# Reading a Binder Interface on a DUF1572 Protein, One Substitution at a Time

The target is a bacterial protein containing a DUF1572 domain, and the chain used here may be only one domain of it. The binder is a 68-residue minibinder.

Target sequence: MNAGHVFLEDARAQFKKYKNMAERAMAQVSDEDLFREATESGNSMAIIAKHMAGNMCSRWTDFLTTDGEKETRNRDDEFEMEPNWSRKDVLAYWETGWERLFEAVNPLMPSDLARTVTIRGEDHLVLVAISRQLTHYASHVGQIILLARSFTGKDWESLSIPRGQSEEFNAQYWGSRKASRPDFQA

Starting binder sequence: QSEIEQLLAELHRLMAQLMAADGGFDDDGDDAAASSSSSADNDARREEAMQQIEQVMRQLEEEILKEQ

Predicted structure:
Amino acid sequence: MNAGHVFLEDARAQFKKYKNMAERAMAQVSDEDLFREATESGNSMAIIAKHMAGNMCSRWTDFLTTDGEKETRNRDDEFEMEPNWSRKDVLAYWETGWERLFEAVNPLMPSDLARTVTIRGEDHLVLVAISRQLTHYASHVGQIILLARSFTGKDWESLSIPRGQSEEFNAQYWGSRKASRPDFQA
Amino acid sequence: QSEIEQLLAELHRLMAQLMAADGGFDDDGDDAAASSSSSADNDARREEAMQQIEQVMRQLEEEILKEQ
């Protein structure tokens, strides 16, 4: 299996992992806390999720053929909560963002990784564009987890072993009969 | 073990470090350190993790482009 194929399989799995971790963290807090800012100028979990979805819709819609910063994107607006949004509205937008990401990433072939896309008019290798977004979303998932754990306190349930997925996680980590790496390459 | 698989494993470890630094909490369950000075220490760890991630990503680019 060539390096490009291994990279793409891994990236798809990591994006799914990040989505799952953020959702499990947000599911542990009340609707009130989902929208709560930890400090007066800090971002709530809802705002972070809204920002991630806006970024995904911009970067991944028509990924190979249009600029990654869509003219329709209002990035500053992503950091202002819509006055009438509920958890359902936040999560609906969240899902839209991830749908755009997977629609872009799932069909990619190893040969696509050396192609270029533009972001604000600047060329980036597809490989680099994917890698940078993995880092960006991992950072925001960490921020969501921080807030969720802070608001949940003693009732926090660890994300290390996903609820309902212990056997799959263990197979990836320890004992997949095919694994040479612990986290996904079972 | 292929070079790409080793680089991906290192990237996963660094991503876990990045997520932990942004999370800011220790498994001990009390967040007193974060209320005083842990933010500056986490910023330094986050920056170091990001620099290491960038280096690993450049190595991944080299390995992948060799096969193109």
């Amino acid at each position: 299996m060539n390096a490009g194929h291994v990279f793409l399989e891994d990236a798809r799995a990591q994006f799914k992992k990040y989505k799952n971790m953020a959702e499990r963290a947000m599911a542990q807090v009340s609707d009130e806390d989902l929208f709560r800012e930890a400090t007066e100028s800090g971002n709530s979990m809802a705002i972070i999720a809204k920002h991630m979805a806006g970024n995904m819709c911009s970067r991944w819609t028509d990924f190979l053929t249009t600029d990654g910063e869509k003219e329709t994107r209002n990035r500053d607006d992503e950091f202002e909560m819509e006055p009438n949004w509920s958890r359902k509205d936040v999560l609906a937008y969240w899902e839209t963002g991830w749908e755009r990401l997977f629609e872009a990433v799932n069909p990619l072939m190893p040969s696509d990784l050396a192609r270029t896309v533009t972001i604000r008019g600047e060329d980036h290798l597809v490989l680099v564009a994917i890698s940078r977004q993995l880092t960006h979303y991992a950072s925001h998932v960490g921020q969501i987890i921080l807030l969720a754990r802070s608001f949940t306190g003693k009732d926090w349930e660890s994300l290390s072993i996903p609820r309902g997925q212990s056997e799959e996680f263990n197979a990836q980590y320890w004992g997949s009969r095919k694994a040479s790496r612990p986290d996904f390459q079972a | 073990q292929s070079e790409i698989e080793q680089l991906l494993a290192e990237l996963h470890r660094l991503m876990a470090q990045l997520m932990a630094a942004d999370g800011g909490f220790d498994d001990d369950g009390d967040d007193a350190a974060a209320s005083s000075s842990s933010s500056a220490d986490n910023d330094a760890r986050r920056e170091e993790a990001m620099q290491q991630i960038e280096q690993v990503m450049r190595q991944l680019e080299e390995e992948i482009l060799k096969e193109q």

The target site is built mostly from helices. At one end, A3, V6, F7, L113, A114 and L127 form a largely nonpolar surface, with D10 and Q14 adding polar groups nearby. S131, L134, T135, A138, S139 and G142 continue the site, mixing small and polar residues with nonpolar ones. At the far end lie I145, L146 and R149, with W156 and S158 in a loop.

The binder meets this surface with two helices joined by a long loop. Helix 1 runs from I4 to about position 23, and helix 2 carries contacts from M50 to E67.

Structures and rankings alike come from computed interface scores, not from experiments. Each round tests its substitutions on the baseline, the best-ranked design up to that point.

## Round 1: H to L at position 12, M to R at position 57

In the baseline, the binder's H12 on helix 1 hydrogen-bonds to the target's D10 and also contacts Q14. M57, on helix 2, rests against S131.

The double variant ranks far lower, so the baseline stays. The model finds no reliable placement for it, so there are no new contacts to read. Leucine cannot hydrogen-bond to D10, and arginine brings charge to a spot that held a nonpolar side chain; either could plausibly hurt, and the pair cannot be separated.

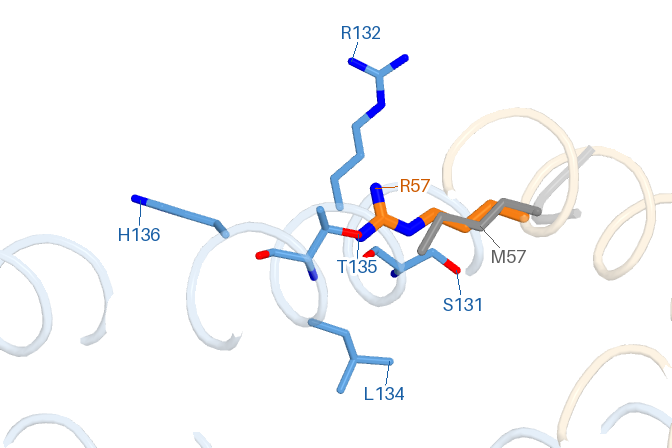
Close-up of M57R, with the variant laid onto the earlier design's pose, near target residues S131, L134 and T135; the old side chain is gray, the new one orange and the target's residues blue. The close-ups each come from a single predicted structure, whose polar contacts are dashed; some don't hold up in repeat predictions, and the text doesn't count them.

## Round 2: L to A at position 18, D to M at position 22

Both residues sit late in helix 1. L18 contacts the target's S139, while D22 hydrogen-bonds to S139 and lies against G142.

This pair is disfavored by the calculation, and the baseline is kept. Again the predicted pose is too uncertain to give contacts. Alanine offers less surface than leucine, and methionine cannot replace aspartate's hydrogen bond, so either change may contribute.

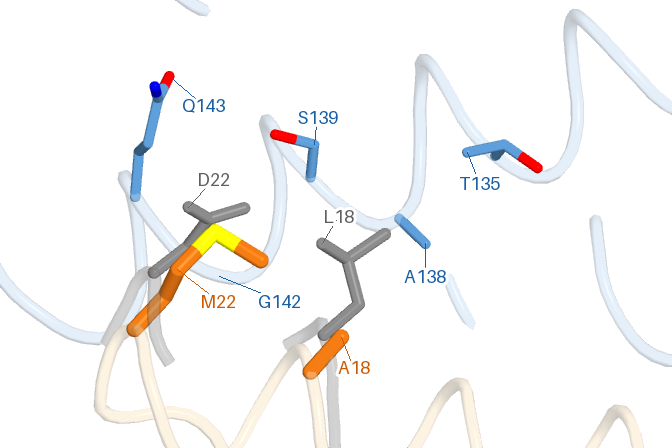
Close-up of L18A and D22M beside target residues A138, S139 and G142.

## Round 3: D to Y at position 22, F to L at position 25

D22 is the same residue as before, with its hydrogen bond to S139 and its contact with G142. F25, just past helix 1 in the loop, only grazes the target's R149.

The variant comes out level with the baseline, which therefore stays. Y22 now covers S139, G142 and Q143 but no longer hydrogen-bonds to S139. L25 moves onto M21 and its backbone hydrogen-bonds to S160, while the backbone of G23 gains a hydrogen bond to R149. The broader contact may be offsetting the lost polar one, though the two substitutions were tested only together.

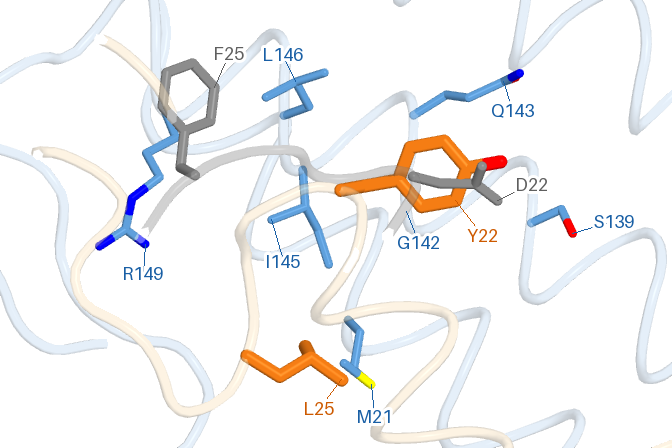
Close-up of D22Y and F25L near target residues M21, S139, G142, Q143 and R149.

## Round 4: L to I at position 8

L8 is on helix 1, among the target's V6, F7 and D10.

Isoleucine ranks worse here, and the baseline is unchanged. The model gives no dependable pose for the variant. Both side chains are nonpolar and alike in size, so the difference probably lies in shape: isoleucine branches closer to the backbone and may fit this pocket less well.

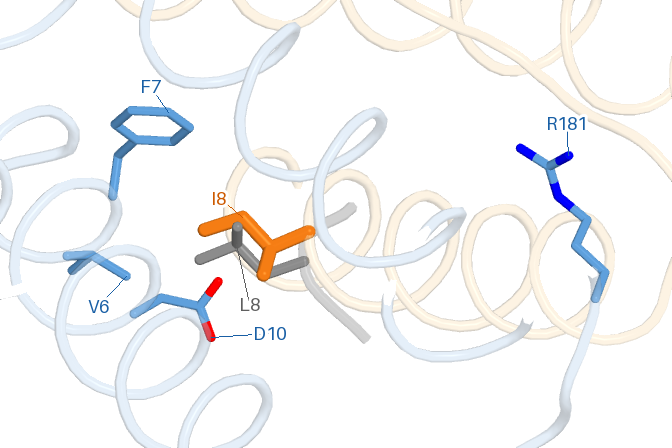
Close-up of L8I facing target residues V6, F7 and D10.

## Round 5: G to A at position 23, A to L at position 34

G23, at the end of helix 1, makes only slight contact with the target's G142 and L146. A34, in the long loop, has no lasting contact with the target.

The pair comes out ahead in the prediction and becomes the new baseline. A23 now touches G142 and I145, and its backbone hydrogen-bonds to R149. L34 reaches L146, R149 and S150. Both substitutions add nonpolar surface where there was little, which may explain the gain, but their shares are unknown.

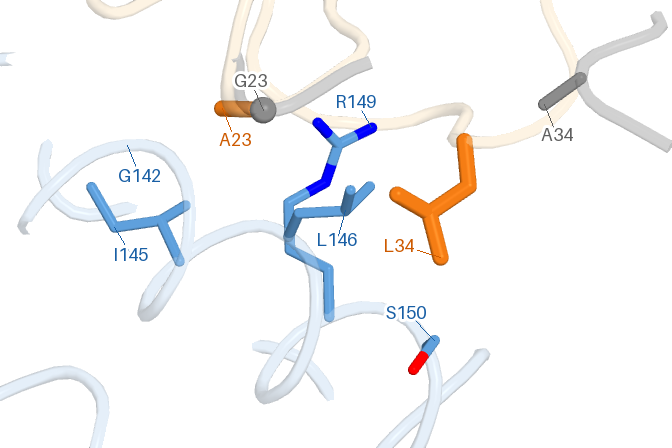
Close-up of G23A and A34L near target residues G142, I145, L146, R149 and S150.

## Round 6: G to V at position 24, D to S at position 31

Both positions are in the binder's loop. G24 lightly touches L146 and R149. D31 does more: it hydrogen-bonds to W156, S158 and the backbone of L159, and rests against S158.

The calculation places this variant far behind, and the baseline holds. V24 keeps only a glancing contact with L146, and S31 has no stable contact at all. Serine is shorter than aspartate and carries no charge, so the loss of D31's polar network is a likely factor, although V24 may also play a part.

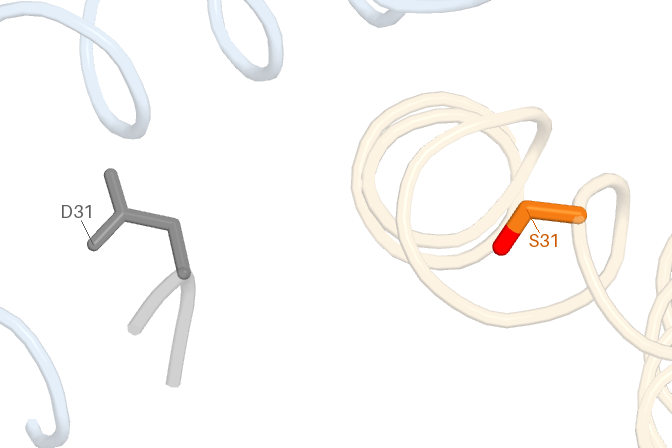
Close-up of D31S, with the old binder laid onto the new pose; no target residue is close enough to be drawn.

## Round 7: I to V at position 4, S to A at position 35

I4, near the start of helix 1, sits on the target's A3 and V6. S35 is a loop residue with no settled contact.

There is no real change in rank, so the baseline remains. V4 keeps both of its neighbors, and A35 is as detached as S35 was. Elsewhere, Q1 loses its contacts with the target's M1, and I64 lets go of L113. Valine is a slightly smaller nonpolar side chain, which probably explains why it is tolerated.

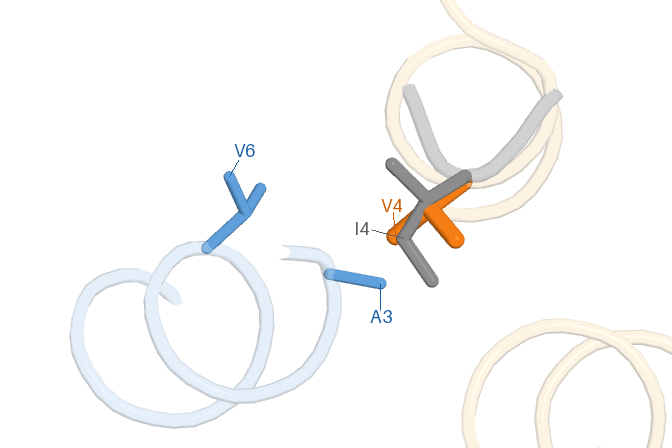
Close-up of I4V against target residues A3 and V6.

## Round 8: A to P at position 23, R to K at position 46

A23 entered in round 5; it touches G142 and I145, and its backbone hydrogen-bonds to R149. R46, on helix 2, hydrogen-bonds to S139.

This combination ranks far worse, leaving the baseline in place. No trustworthy pose emerges. Proline's ring restricts the backbone, which could disturb the end of helix 1, whereas lysine at least preserves the positive charge at position 46. That makes proline the likelier culprit, but the round does not prove it.

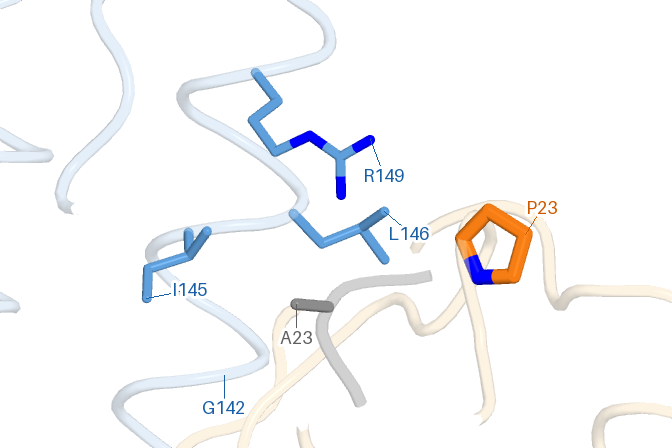
Close-up of A23P, with the variant laid onto the earlier design's pose, near target residues G142, I145, L146 and R149.

## Round 9: I to V at position 64

I64 lies on helix 2, surrounded by the target's A3, F7, L113 and L127.

Valine ranks about equal to isoleucine, and the baseline carries on. V64 still contacts A3, L113 and L127 but gives up F7, and Q1 again loses M1. The nonpolar character survives the small loss of size, which may be what matters most.

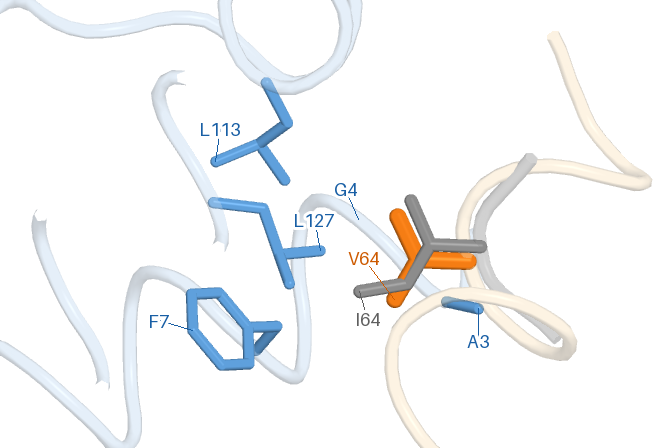
Close-up of I64V among target residues A3, F7, L113 and L127.

## Round 10: L to E at position 65, Q to R at position 68

L65, near the end of helix 2, contacts the target's A114. Q68, the last residue, makes only faint contact with P110 and A114.

The pair is strongly disfavored by the calculation, so the baseline stays. The model cannot place the variant with confidence. Glutamate puts a negative charge where leucine met a nonpolar alanine, a plausible cause, but the arginine was not tested apart from it.

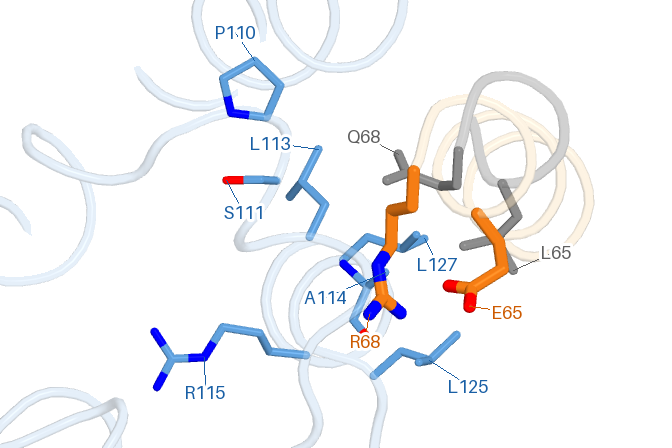
Close-up of L65E and Q68R, with the variant laid onto the earlier design's pose, near target residues P110, A114 and L125.

## Round 11: A to L at position 23

A23 is tested alone this time, starting from its contacts with G142 and I145 and its backbone hydrogen bond to R149.

Leucine falls behind in the prediction, and the baseline keeps alanine. L23 still meets I145 but loses both G142 and the hydrogen bond to R149; Q1 also drops M1. The larger side chain may be too bulky for the close approach that alanine allows.

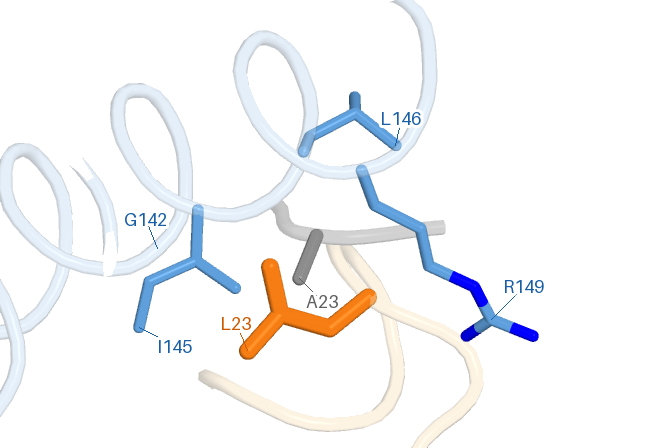
Close-up of A23L near target residues G142, I145, L146 and R149.

## Round 12: M to I at position 19, F to Y at position 25

M19, on helix 1, contacts the target's Y18, M21, A138 and V141. F25, in the loop, now rests on R149.

The double substitution is favored by the calculation and becomes the baseline. Yet the listed contacts do not grow: I19 keeps Y18, M21 and A138 but loses V141, Y25 stays on R149, and Q1 loses M1. The contacts therefore don't explain the gain. Tyrosine does retain the aromatic ring beside R149 while adding a polar group.

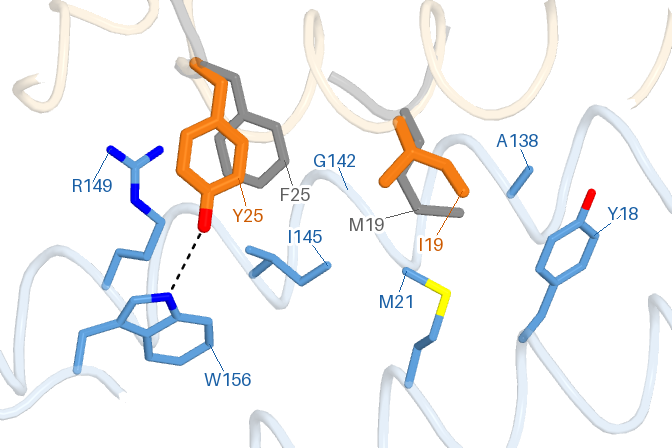
Close-up of M19I and F25Y near target residues Y18, M21, A138, R149 and W156.

## Round 13: I to W at position 4

I4 sits on A3 and V6, as it did when valine was tried.

Tryptophan sends the design far down the ranking, and the baseline is retained. W4 contacts A3 and F7 instead, and the whole binder shifts. Y25 gains I145 and L65 gains L125, but L8 and H12 lose D10 and E61 loses L127. Tryptophan's bulk probably forces this move, costing contacts well beyond position 4.

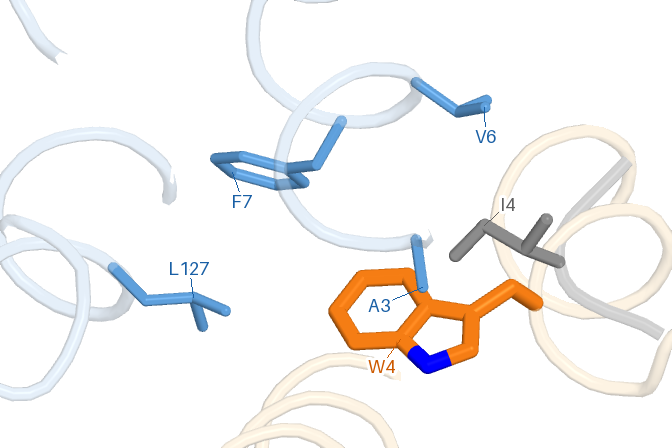
Close-up of I4W near target residues A3, V6, F7 and L127.

## Round 14: I to S at position 64

I64 touches A3, G4, F7, L113 and L127, all on the target.

With serine, the design ranks far lower, so the baseline does not move. No firm pose is predicted. Serine is small and polar, a poor match for these mostly nonpolar neighbors, whereas valine, which stays nonpolar, held its rank.

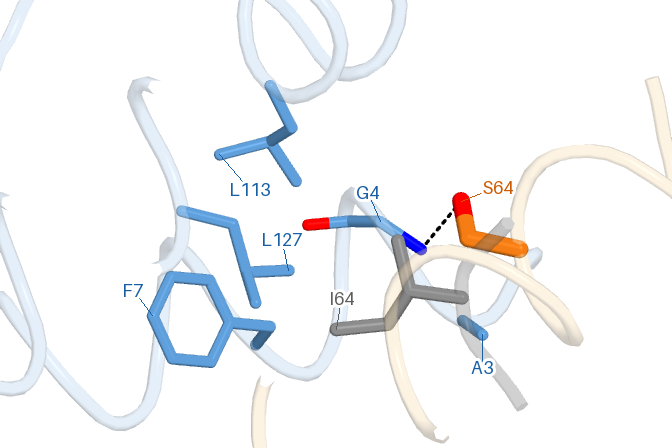
Close-up of I64S among target residues A3, G4, F7, L113 and L127.

## Round 15: D to I at position 22

D22 hydrogen-bonds to S139 and contacts both S139 and G142.

Isoleucine ranks better, and the design carrying it becomes the baseline. I22 covers S139, G142 and Q143 without the hydrogen bond. The binder also shifts: H12 gains contact with D10, while L18 and R46 lose S139. Nonpolar contact may repay the lost polar one, but Y22 touched the same three residues without a gain in its pair, so contacts alone don't settle the matter.

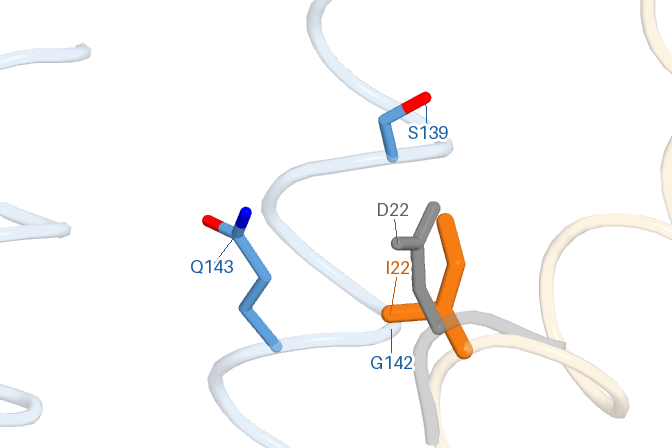
Close-up of D22I beside target residues S139, G142 and Q143.

## Round 16: E to S at position 67

E67, near the end of helix 2, hydrogen-bonds to the backbone of the target's A3 and rests against that residue.

The swap leaves the ranking essentially where it was, and the baseline keeps glutamate. S67 only brushes N2, A3 and G4. Serine is shorter, which may explain the thinner contact; the glutamate's hydrogen bond seems to add little to the predicted binding.

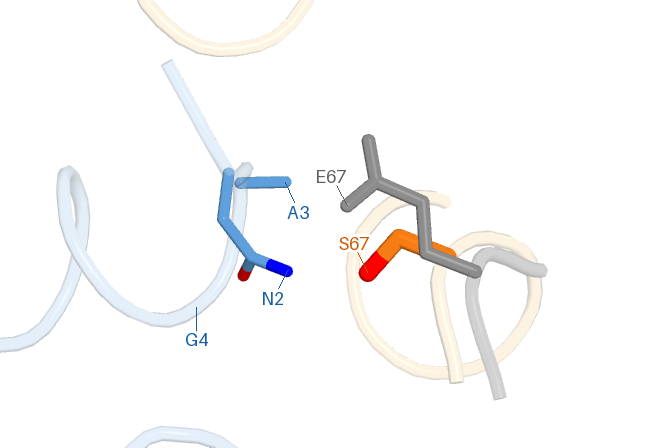
Close-up of E67S near target residues N2, A3 and G4.

## The overall best design

The best design is the one from round 15. It carries M19I, D22I, G23A, F25Y and A34L, and ranks far better than the starting binder.

Final binder sequence: QSEIEQLLAELHRLMAQLIAAIAGYDDDGDDAALSSSSSADNDARREEAMQQIEQVMRQLEEEILKEQ

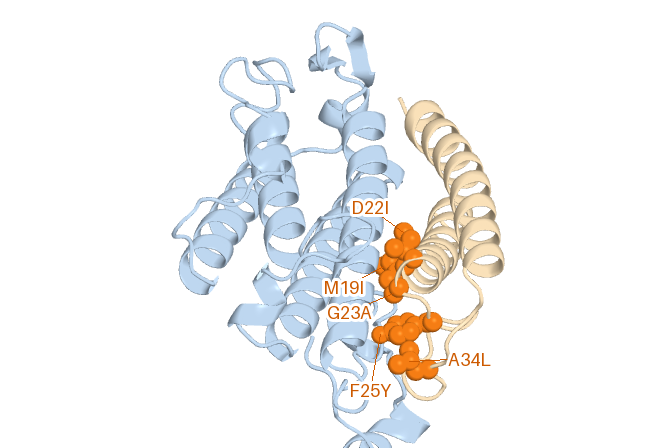
The whole final complex, with the target pale blue, the binder pale orange and the side chains that differ from the start shown as orange spheres.

## What this target wants from a binder

The predictions favor a nonpolar core. Position 64 needs a mid-sized nonpolar side chain against A3, F7, L113 and L127: isoleucine and valine rank alike, while serine fails badly. Position 4 accepts isoleucine or valine on A3 and V6, but not bulky tryptophan. Position 8 prefers leucine to isoleucine. Leucine at 65 suits A114, and the poor result with glutamate there, though shared with Q68R, advises against adding charge.

Where helix 1 ends, small size matters. Alanine at 23 fits near G142 and I145 and leaves its backbone bonded to R149; leucine is worse, and proline looks risky. At 22, isoleucine beats aspartate, while tyrosine and methionine, each tested with a partner, brought no gain.

Polar groups seem most useful where they meet a matching partner. H12 pairs with D10, and D31 sits by S158, so both are sensible to keep, although each was changed only alongside another residue. E67 appears more open to change. Around R149, tyrosine at 25 and leucine at 34 belong to favored pairs, so their separate worth remains open, as does that of isoleucine at 19.